# Reading the interface between a minibinder and an IrrE-like domain

The starting design was a helical minibinder of 86 residues, set with its second helix against an IrrE N-terminal-like domain-containing protein from Thiotrichales.

Target sequence, possibly one domain of the full protein: MPSSDTTNVLRLSEVSSVELKSLLEKYDLQLIISPLNEAIPGSFWGDEEAGLIHNKVYARLDTPIHSIFHESCHFICMTQARREQLHTNAGGTQDEENAVCYLQLLLCNEIGAITAEKMMGDMDTWGYNFMLGSCRAWFEQDAKDSSQWLIDHKIISNDETPTYLLRQ

Starting binder: MEDYEKKAEELLEKLREAPEENGNAGASDMARRFGRHVVRKFDNKDEKLKALEFLIEELEESDLDNEEFKEILLEVLKEYKEKYER

Predicted starting complex, target first:
Amino acid sequence: MPSSDTTNVLRLSEVSSVELKSLLEKYDLQLIISPLNEAIPGSFWGDEEAGLIHNKVYARLDTPIHSIFHESCHFICMTQARREQLHTNAGGTQDEENAVCYLQLLLCNEIGAITAEKMMGDMDTWGYNFMLGSCRAWFEQDAKDSSQWLIDHKIISNDETPTYLLRQ
Amino acid sequence: MEDYEKKAEELLEKLREAPEENGNAGASDMARRFGRHVVRKFDNKDEKLKALEFLIEELEESDLDNEEFKEILLEVLKEYKEKYER
Repeated sequence: MPSSDTTNVLRLSEVSSVELKSLLEKYDLQLIISPLNEAIPGSFWGDEEAGLIHNKVYARLDTPIHSIFHESCHFICMTQARREQLHTNAGGTQDEENAVCYLQLLLCNEIGAITAEKMMGDMDTWGYNFMLGSCRAWFEQDAKDSSQWLIDHKIISNDETPTYLLRQ
Repeated sequence: MEDYEKKAEELLEKLREAPEENGNAGASDMARRFGRHVVRKFDNKDEKLKALEFLIEELEESDLDNEEFKEILLEVLKEYKEKYER
């Protein structure tokens, strides 16, 4: 059916790095911008996806915004024990992975150039696979367990407001 | 063996060479990243399906050292196959 055209996903070059760094610093994360001609540290496939090593999110100006948020939200949602390992780019269980996707849709609204609507479309275009056929359908109709997971781990409050706390 | 099989095998070999993390903590994210990379490597639905089917068969017949990761990876690839079969 459709081929994915990833040229139009929102990339770091299109967003205020100051706003993004400020948001990530609330979670003790550092955004490190790598030169366009270099591989991104912590990015396994060697493409433009972001990498996570310890509390540093590595990206290039061509890195998609959804990827930066995805790695950042892994840091937020993983246990403290996993954060202390040398390489923490691994995700958790299926429930944790779903919670990461949910959280990135909540947090992205804090950056003026980004909307959850755009991120949902970009995640679909990039090849993320969601129940009900799209990120939007999943988020609106089948993601209540993910919201509850985040509440249970104190990452968001009951009204889905970020607490800016990390999972323990 | 040409195009889609060769490209899919290259992705699988890169995955086999990656360091694996213990338990399920890394497995789900890595499996989902692999799935995204597989489907993005191919331009059209037919090639995506052929690559996914090839990878599922390869994994069912061969081994990864980590059986838990293999099971999670197969589940993810089958979910992608279902997506593109619709």

All structures here were computed, and the effects on binding are estimates from those models that no experiment has tested.

Along binder helix 2, D29 hydrogen-bonded to target H74, R32 to target Q94 and N98, and H37 to target E49. Binder R33 and R40 formed salt bridges with target E71 and D47, respectively. Binder L11, K14, A18, M30 and F34 gathered around the target's aromatic pair, F44 and W45, while binder R36, Y80 and K83 met the target loop from G127 to N129.

Each mutant carried two substitutions in the binder and was compared with the incumbent, the best design so far, from which it was made.

## The aromatic pair and the middle of helix 2

Mutant 1 changed A to I at position 18 and S to F at position 28, and predicted affinity improved. In a binder loop, A18 had touched only target F44, whereas isoleucine reached W45 too. On helix 2, phenylalanine lay against target Q94, which serine had only grazed. Binder R33 gained contact with target F44, and binder L11 left target W45. Both larger side chains plausibly buried more surface, though neither can take the credit alone. This mutant became the incumbent.

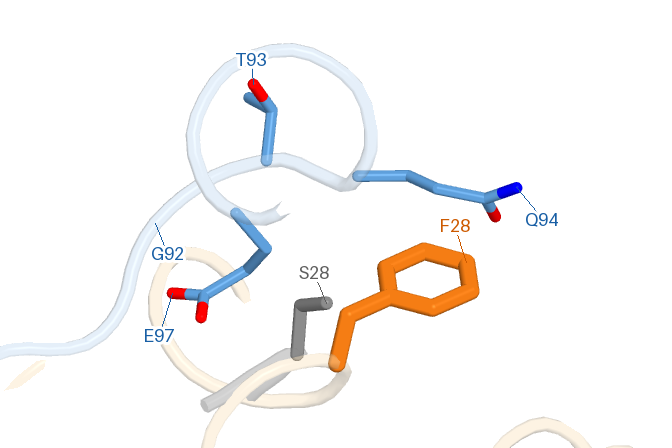
S to F at position 28 near target G92, T93, Q94 and E97, with the old side chain gray, the new one orange and target residues blue. Here and below, any dashes link polar atoms that lie close in one sampled model; the discussion ignores those that don't recur across predictions.

Mutant 2 changed E to S at position 21 and R to Y at position 33, and its computed affinity decreased. Binder loop residue 21 lost its hydrogen bond to target H87. Tyrosine rested on target F44 and E49 but offered E71 only a hydrogen bond in place of a salt bridge. A neutral hydroxyl may have suited that acidic spot less well.

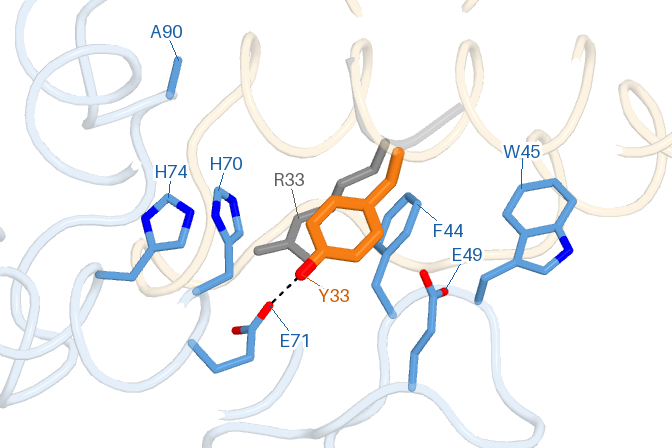
R to Y at position 33, with target F44, E49 and E71.

With F to S at position 28 and R to F at position 33, mutant 3's modeled hold loosened greatly. Serine gave up the packing against target Q94, and the new ring at 33, although touching target F44 and E49, could not pair with E71. The binder shifted, and its R32 lost a hydrogen bond to target N98. The losses of packing and charge probably compounded.

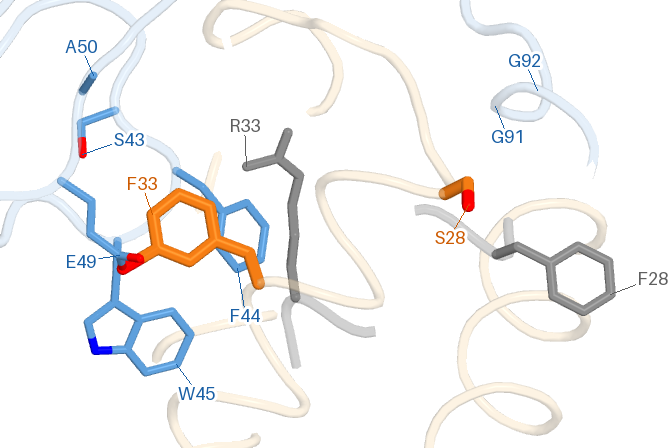
R to F at position 33 and F to S at position 28, with target F44, E49 and G92.

Mutant 4, with F to Y at position 34 and K to A at position 83, was predicted to bind more loosely than the incumbent. Either ring at 34 lay against target W45, and position 83, on helix 4, only brushed target N129 before and after. These contacts explain little, although elsewhere binder R32 and R33 lost their respective contacts with target N98 and F44.

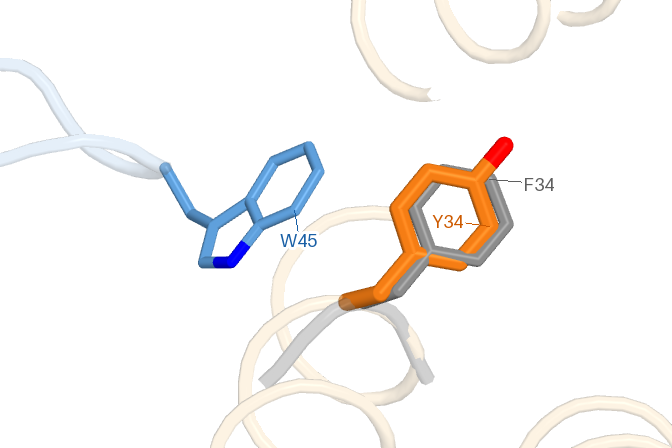
F to Y at position 34 beside target W45.

Changing R to L at position 33 and R to F at position 40 made mutant 5 far inferior to the incumbent in predicted binding. Leucine settled against target W45 and phenylalanine against target T6 and W126, but the salt bridges to target E71 and D47 disappeared. Nonpolar contact was apparently a poor exchange for positive charge on this face of helix 2.

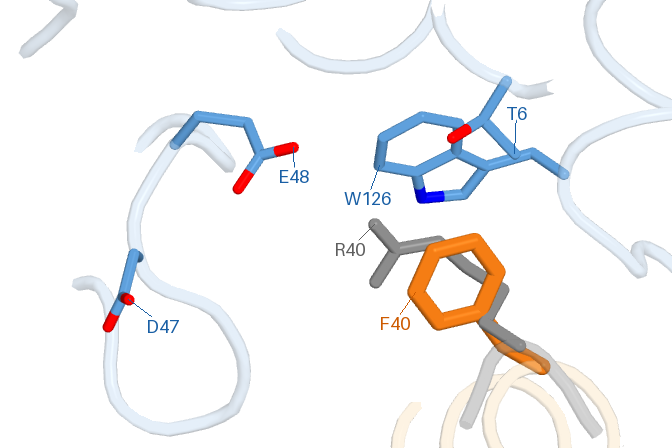
R to F at position 40, with target T6, D47 and W126.

## The target's W126 to N129 stretch and neighboring contacts

In mutant 6, I to T at position 18 and E to H at position 79 weakened predicted binding. The histidine, on helix 4, hydrogen-bonded to target N129, which glutamate had scarcely reached. Threonine kept target F44 but lost W45. That loss may have outweighed the new bonds, although the two effects were not separated.

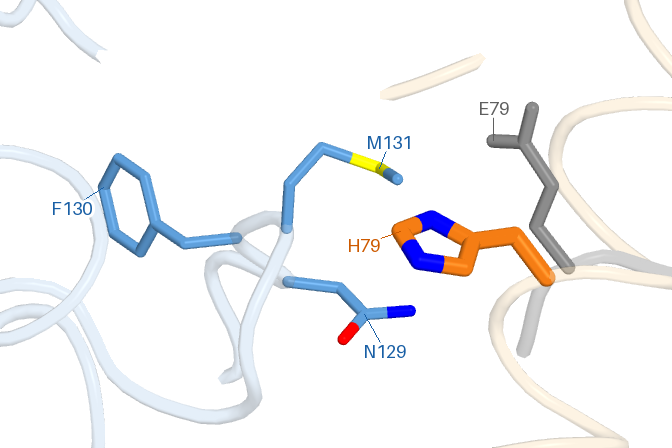
E to H at position 79, with target N129, F130 and M131.

After D to K at position 29 and R to M at position 36, mutant 7's predicted affinity was essentially unchanged. Aspartate had sat near the like-charged target E97; lysine formed a salt bridge with target E71 but gave up the hydrogen bond to H74. Methionine preserved arginine's packing on target G127 and Y128 and added W126. Binder M30 and R33 both left target F44, so gains and losses perhaps canceled. The incumbent stayed.

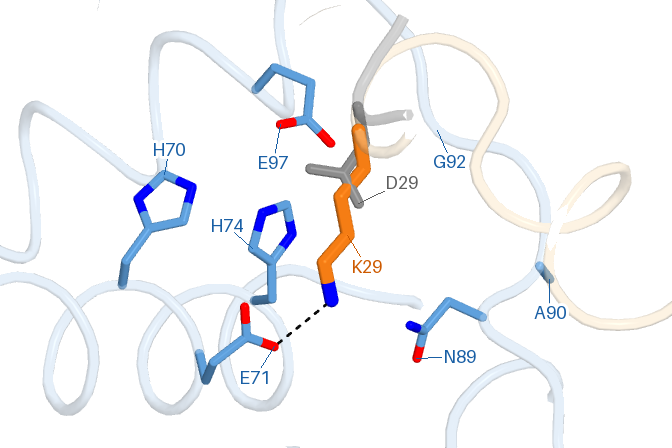
D to K at position 29, with target E71, H74 and E97.

Mutant 8 changed F to L at position 34 and R to L at position 36, and its computed affinity fell sharply. Binder L34 still touched target W45, while binder L36 met target W126 and G127 but no longer Y128. The binder moved, and its I18 lost target W45. Leucine may have lacked the ring's flat face at one site and arginine's reach at the other.

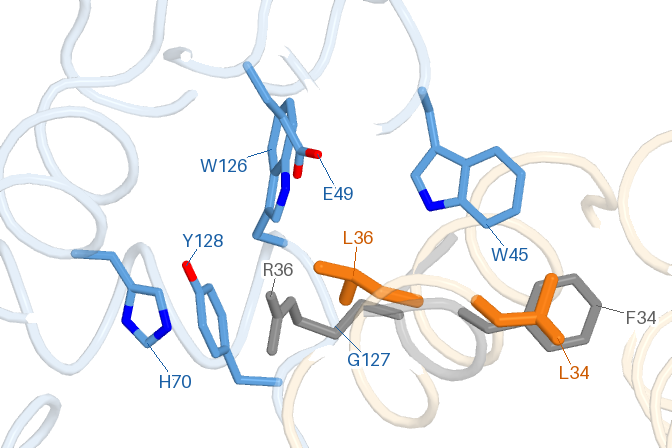
R to L at position 36 and F to L at position 34, with target W45, W126, G127 and Y128.

With R to Y at position 40 and Y to T at position 80, mutant 9's modeled grip became much looser. Tyrosine at 40 touched target T6, abandoning D47 and W126. Binder Y80 had hydrogen-bonded to the backbone of target G127 and leaned on N129, but threonine, probably too short, made no lasting contact. The binder also shifted on the target.

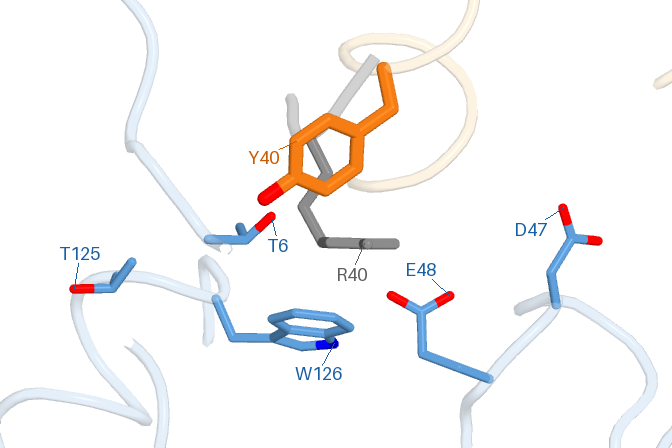
R to Y at position 40, with target T6, D47 and W126.

## Around target E71, H74 and R82

Mutant 10, with F to H at position 28 and D to V at position 29, was predicted to bind far more loosely than the incumbent. Histidine only skimmed target Q94, where phenylalanine had packed. Valine touched target H74 and G91, but its side chain could not hydrogen-bond. Removing the negative charge near target E97 was apparently too little compensation.

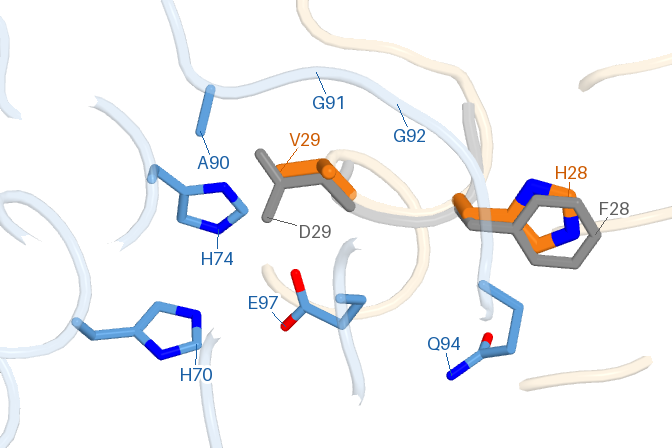
D to V at position 29 and F to H at position 28, with target H74, G91, Q94 and E97.

Changing R to I at position 33 and R to K at position 36 left mutant 11 inferior to the incumbent in expected binding. Isoleucine covered target F44 and W45, and lysine kept arginine's loop contacts while adding a salt bridge to target E49. These gains seemingly did not repay the lost bridges from binder R33 to target E71 and binder R40 to target D47.

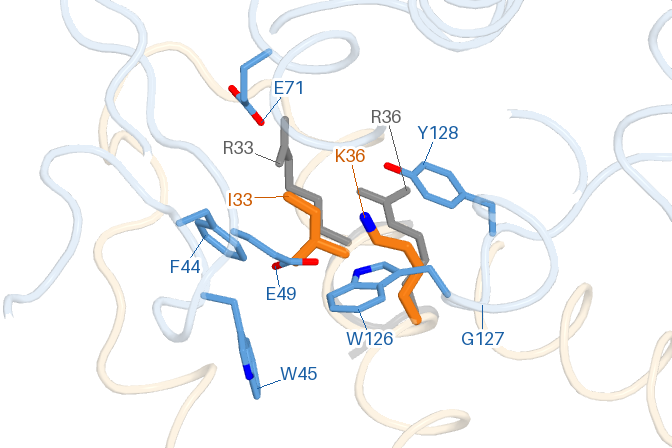
R to K at position 36 and R to I at position 33, with target F44, W45, E49 and E71.

In mutant 12, G to E at position 26 and D to H at position 29 had no appreciable effect on predicted binding. Where the loop glycine had made little contact, glutamate bonded to target H74 and paired with R82, but also approached the acidic E96. Histidine hydrogen-bonded to target E71 rather than H74, and the binder shifted. One charge repulsion may simply have replaced another. Neither substitution was kept.

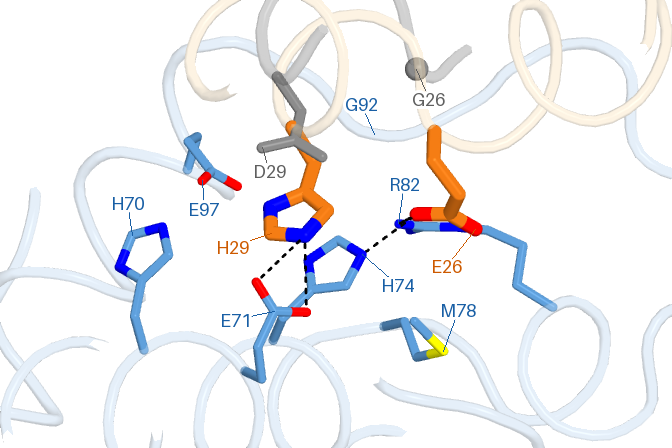
D to H at position 29 and G to E at position 26, with target E71, H74 and R82.

After R to K at position 33 and R to H at position 40, mutant 13's predicted affinity was reduced. In a shifted pose, lysine retained the salt bridge to target E71 but lost F44. Histidine touched target T6 and bonded to the W126 backbone, with no bridge to D47. Charge alone may not have replaced arginine at 33, though position 40 could equally have been responsible.

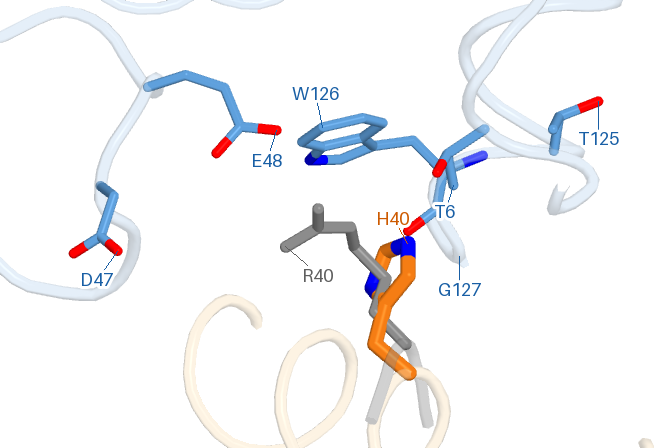
R to H at position 40, with target T6, D47 and W126.

Mutant 14 changed I to N at position 18 and A to Q at position 25, and its computed affinity was roughly maintained. Asparagine, like threonine earlier, kept target F44 and lost W45. Alanine at loop position 25 had lacked a steady partner; with the binder repositioned, glutamine hydrogen-bonded to target E71 and, through its backbone, to R82. Those bonds may have offset the lost packing, but the incumbent remained.

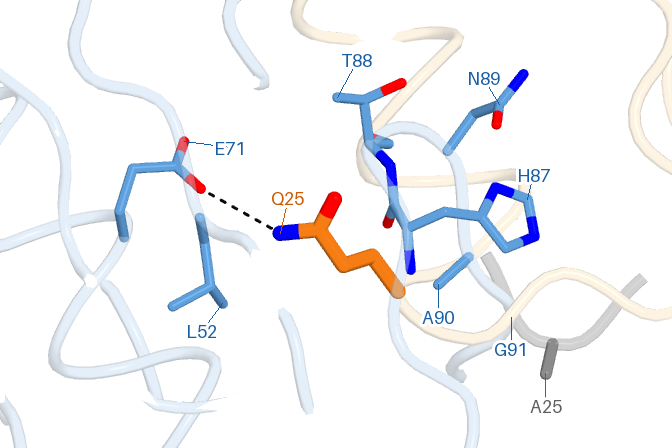
A to Q at position 25 near target L52, E71 and H87, with the old binder laid onto the new pose.

With A to G at position 25 and H to K at position 37, mutant 15's modeled hold tightened. Glycine's backbone hydrogen-bonded to target R82, perhaps helped by its conformational freedom. Lysine kept histidine's contact with target W45 and added a salt bridge to D47, which binder R40 relinquished. A long hydrocarbon stem with a charged tip plausibly suited those aromatic and acidic neighbors. Binder L15 also gained target F44. Both substitutions, their contributions unresolved, passed into the new incumbent.

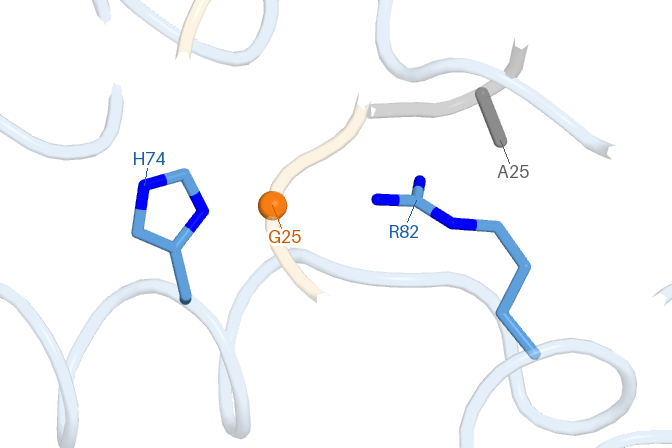
A to G at position 25 near target H74 and R82, with the old binder superposed on the new pose.

## Helices 2 and 4 beside target G127

Mutant 16, with R to T at position 36 and R to W at position 40, was predicted to be a looser binder than the new incumbent. Threonine bonded to the backbone of target G127 but lost Y128. Tryptophan stayed on target W126, bonded to its backbone and extended to target P2 and T6. Binder R32 rearranged, gaining a salt bridge to target E97 and losing N98. With so much contact added, the decline had no clear explanation.

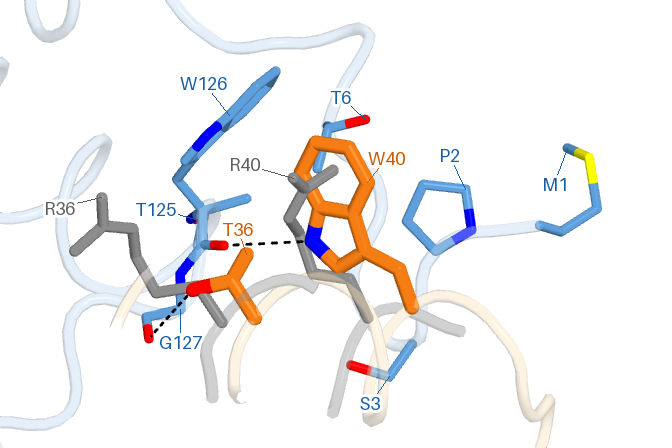
R to W at position 40 and R to T at position 36, with target P2, T6, W126 and G127.

Changing R to L at position 33 and Y to W at position 80 made mutant 17 far inferior to the incumbent in predicted binding. Leucine kept target F44 without the E71 salt bridge. Tryptophan lay on target G127 and N129 without tyrosine's hydrogen bond to the G127 backbone. Each site retained packing but lost a polar link, which probably accounted for the drop.

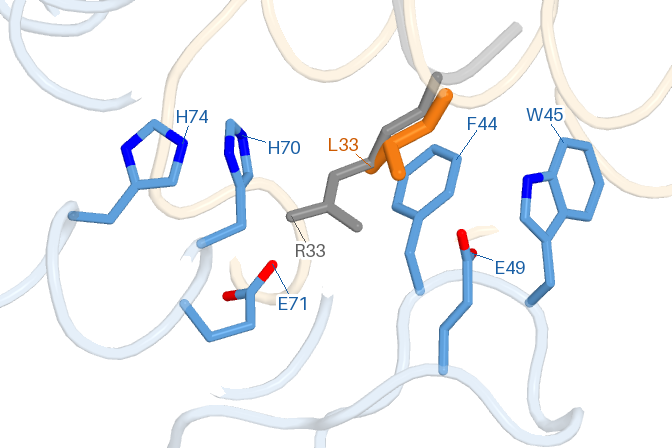
R to L at position 33, with target F44, W45 and E71.

## The whole interface

The best design overall was mutant 15, predicted to bind better than the start. It carried A to I at position 18, A to G at position 25, S to F at position 28 and H to K at position 37.

Final binder: MEDYEKKAEELLEKLREIPEENGNGGAFDMARRFGRKVVRKFDNKDEKLKALEFLIEELEESDLDNEEFKEILLEVLKEYKEKYER

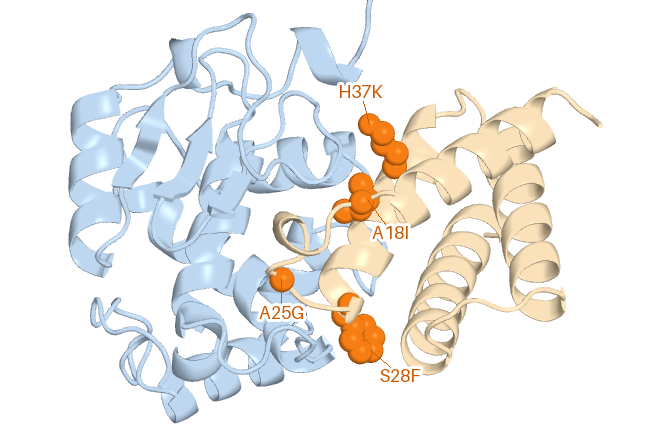
The final complex, with the target pale blue, the binder pale orange and side chains that differ from the start as orange spheres.

Because substitutions came in pairs, preferences at single positions remain inferences. The predictions favored nonpolar cover for target F44 and W45, supplied by binder L15, I18, M30 and F34, and a phenylalanine at 28 against target Q94. They favored positive side chains that also packed: binder R33 between target E71 and F44, and binder K37 between target D47 and W45. Glycine at 25 offered its backbone to target R82, a long side chain at 36 reached target Y128, and tyrosine at 80 bonded to target G127.

Position 29 appeared to tolerate polar residues able to engage target E71 or H74. The predictions disfavored every mutant that replaced binder F28, R33, F34 or Y80, or put a ring at position 40, even though the salt bridge from 40 seemed dispensable. Above all, they argued against trading a well-placed charge or hydrogen bond for nonpolar bulk.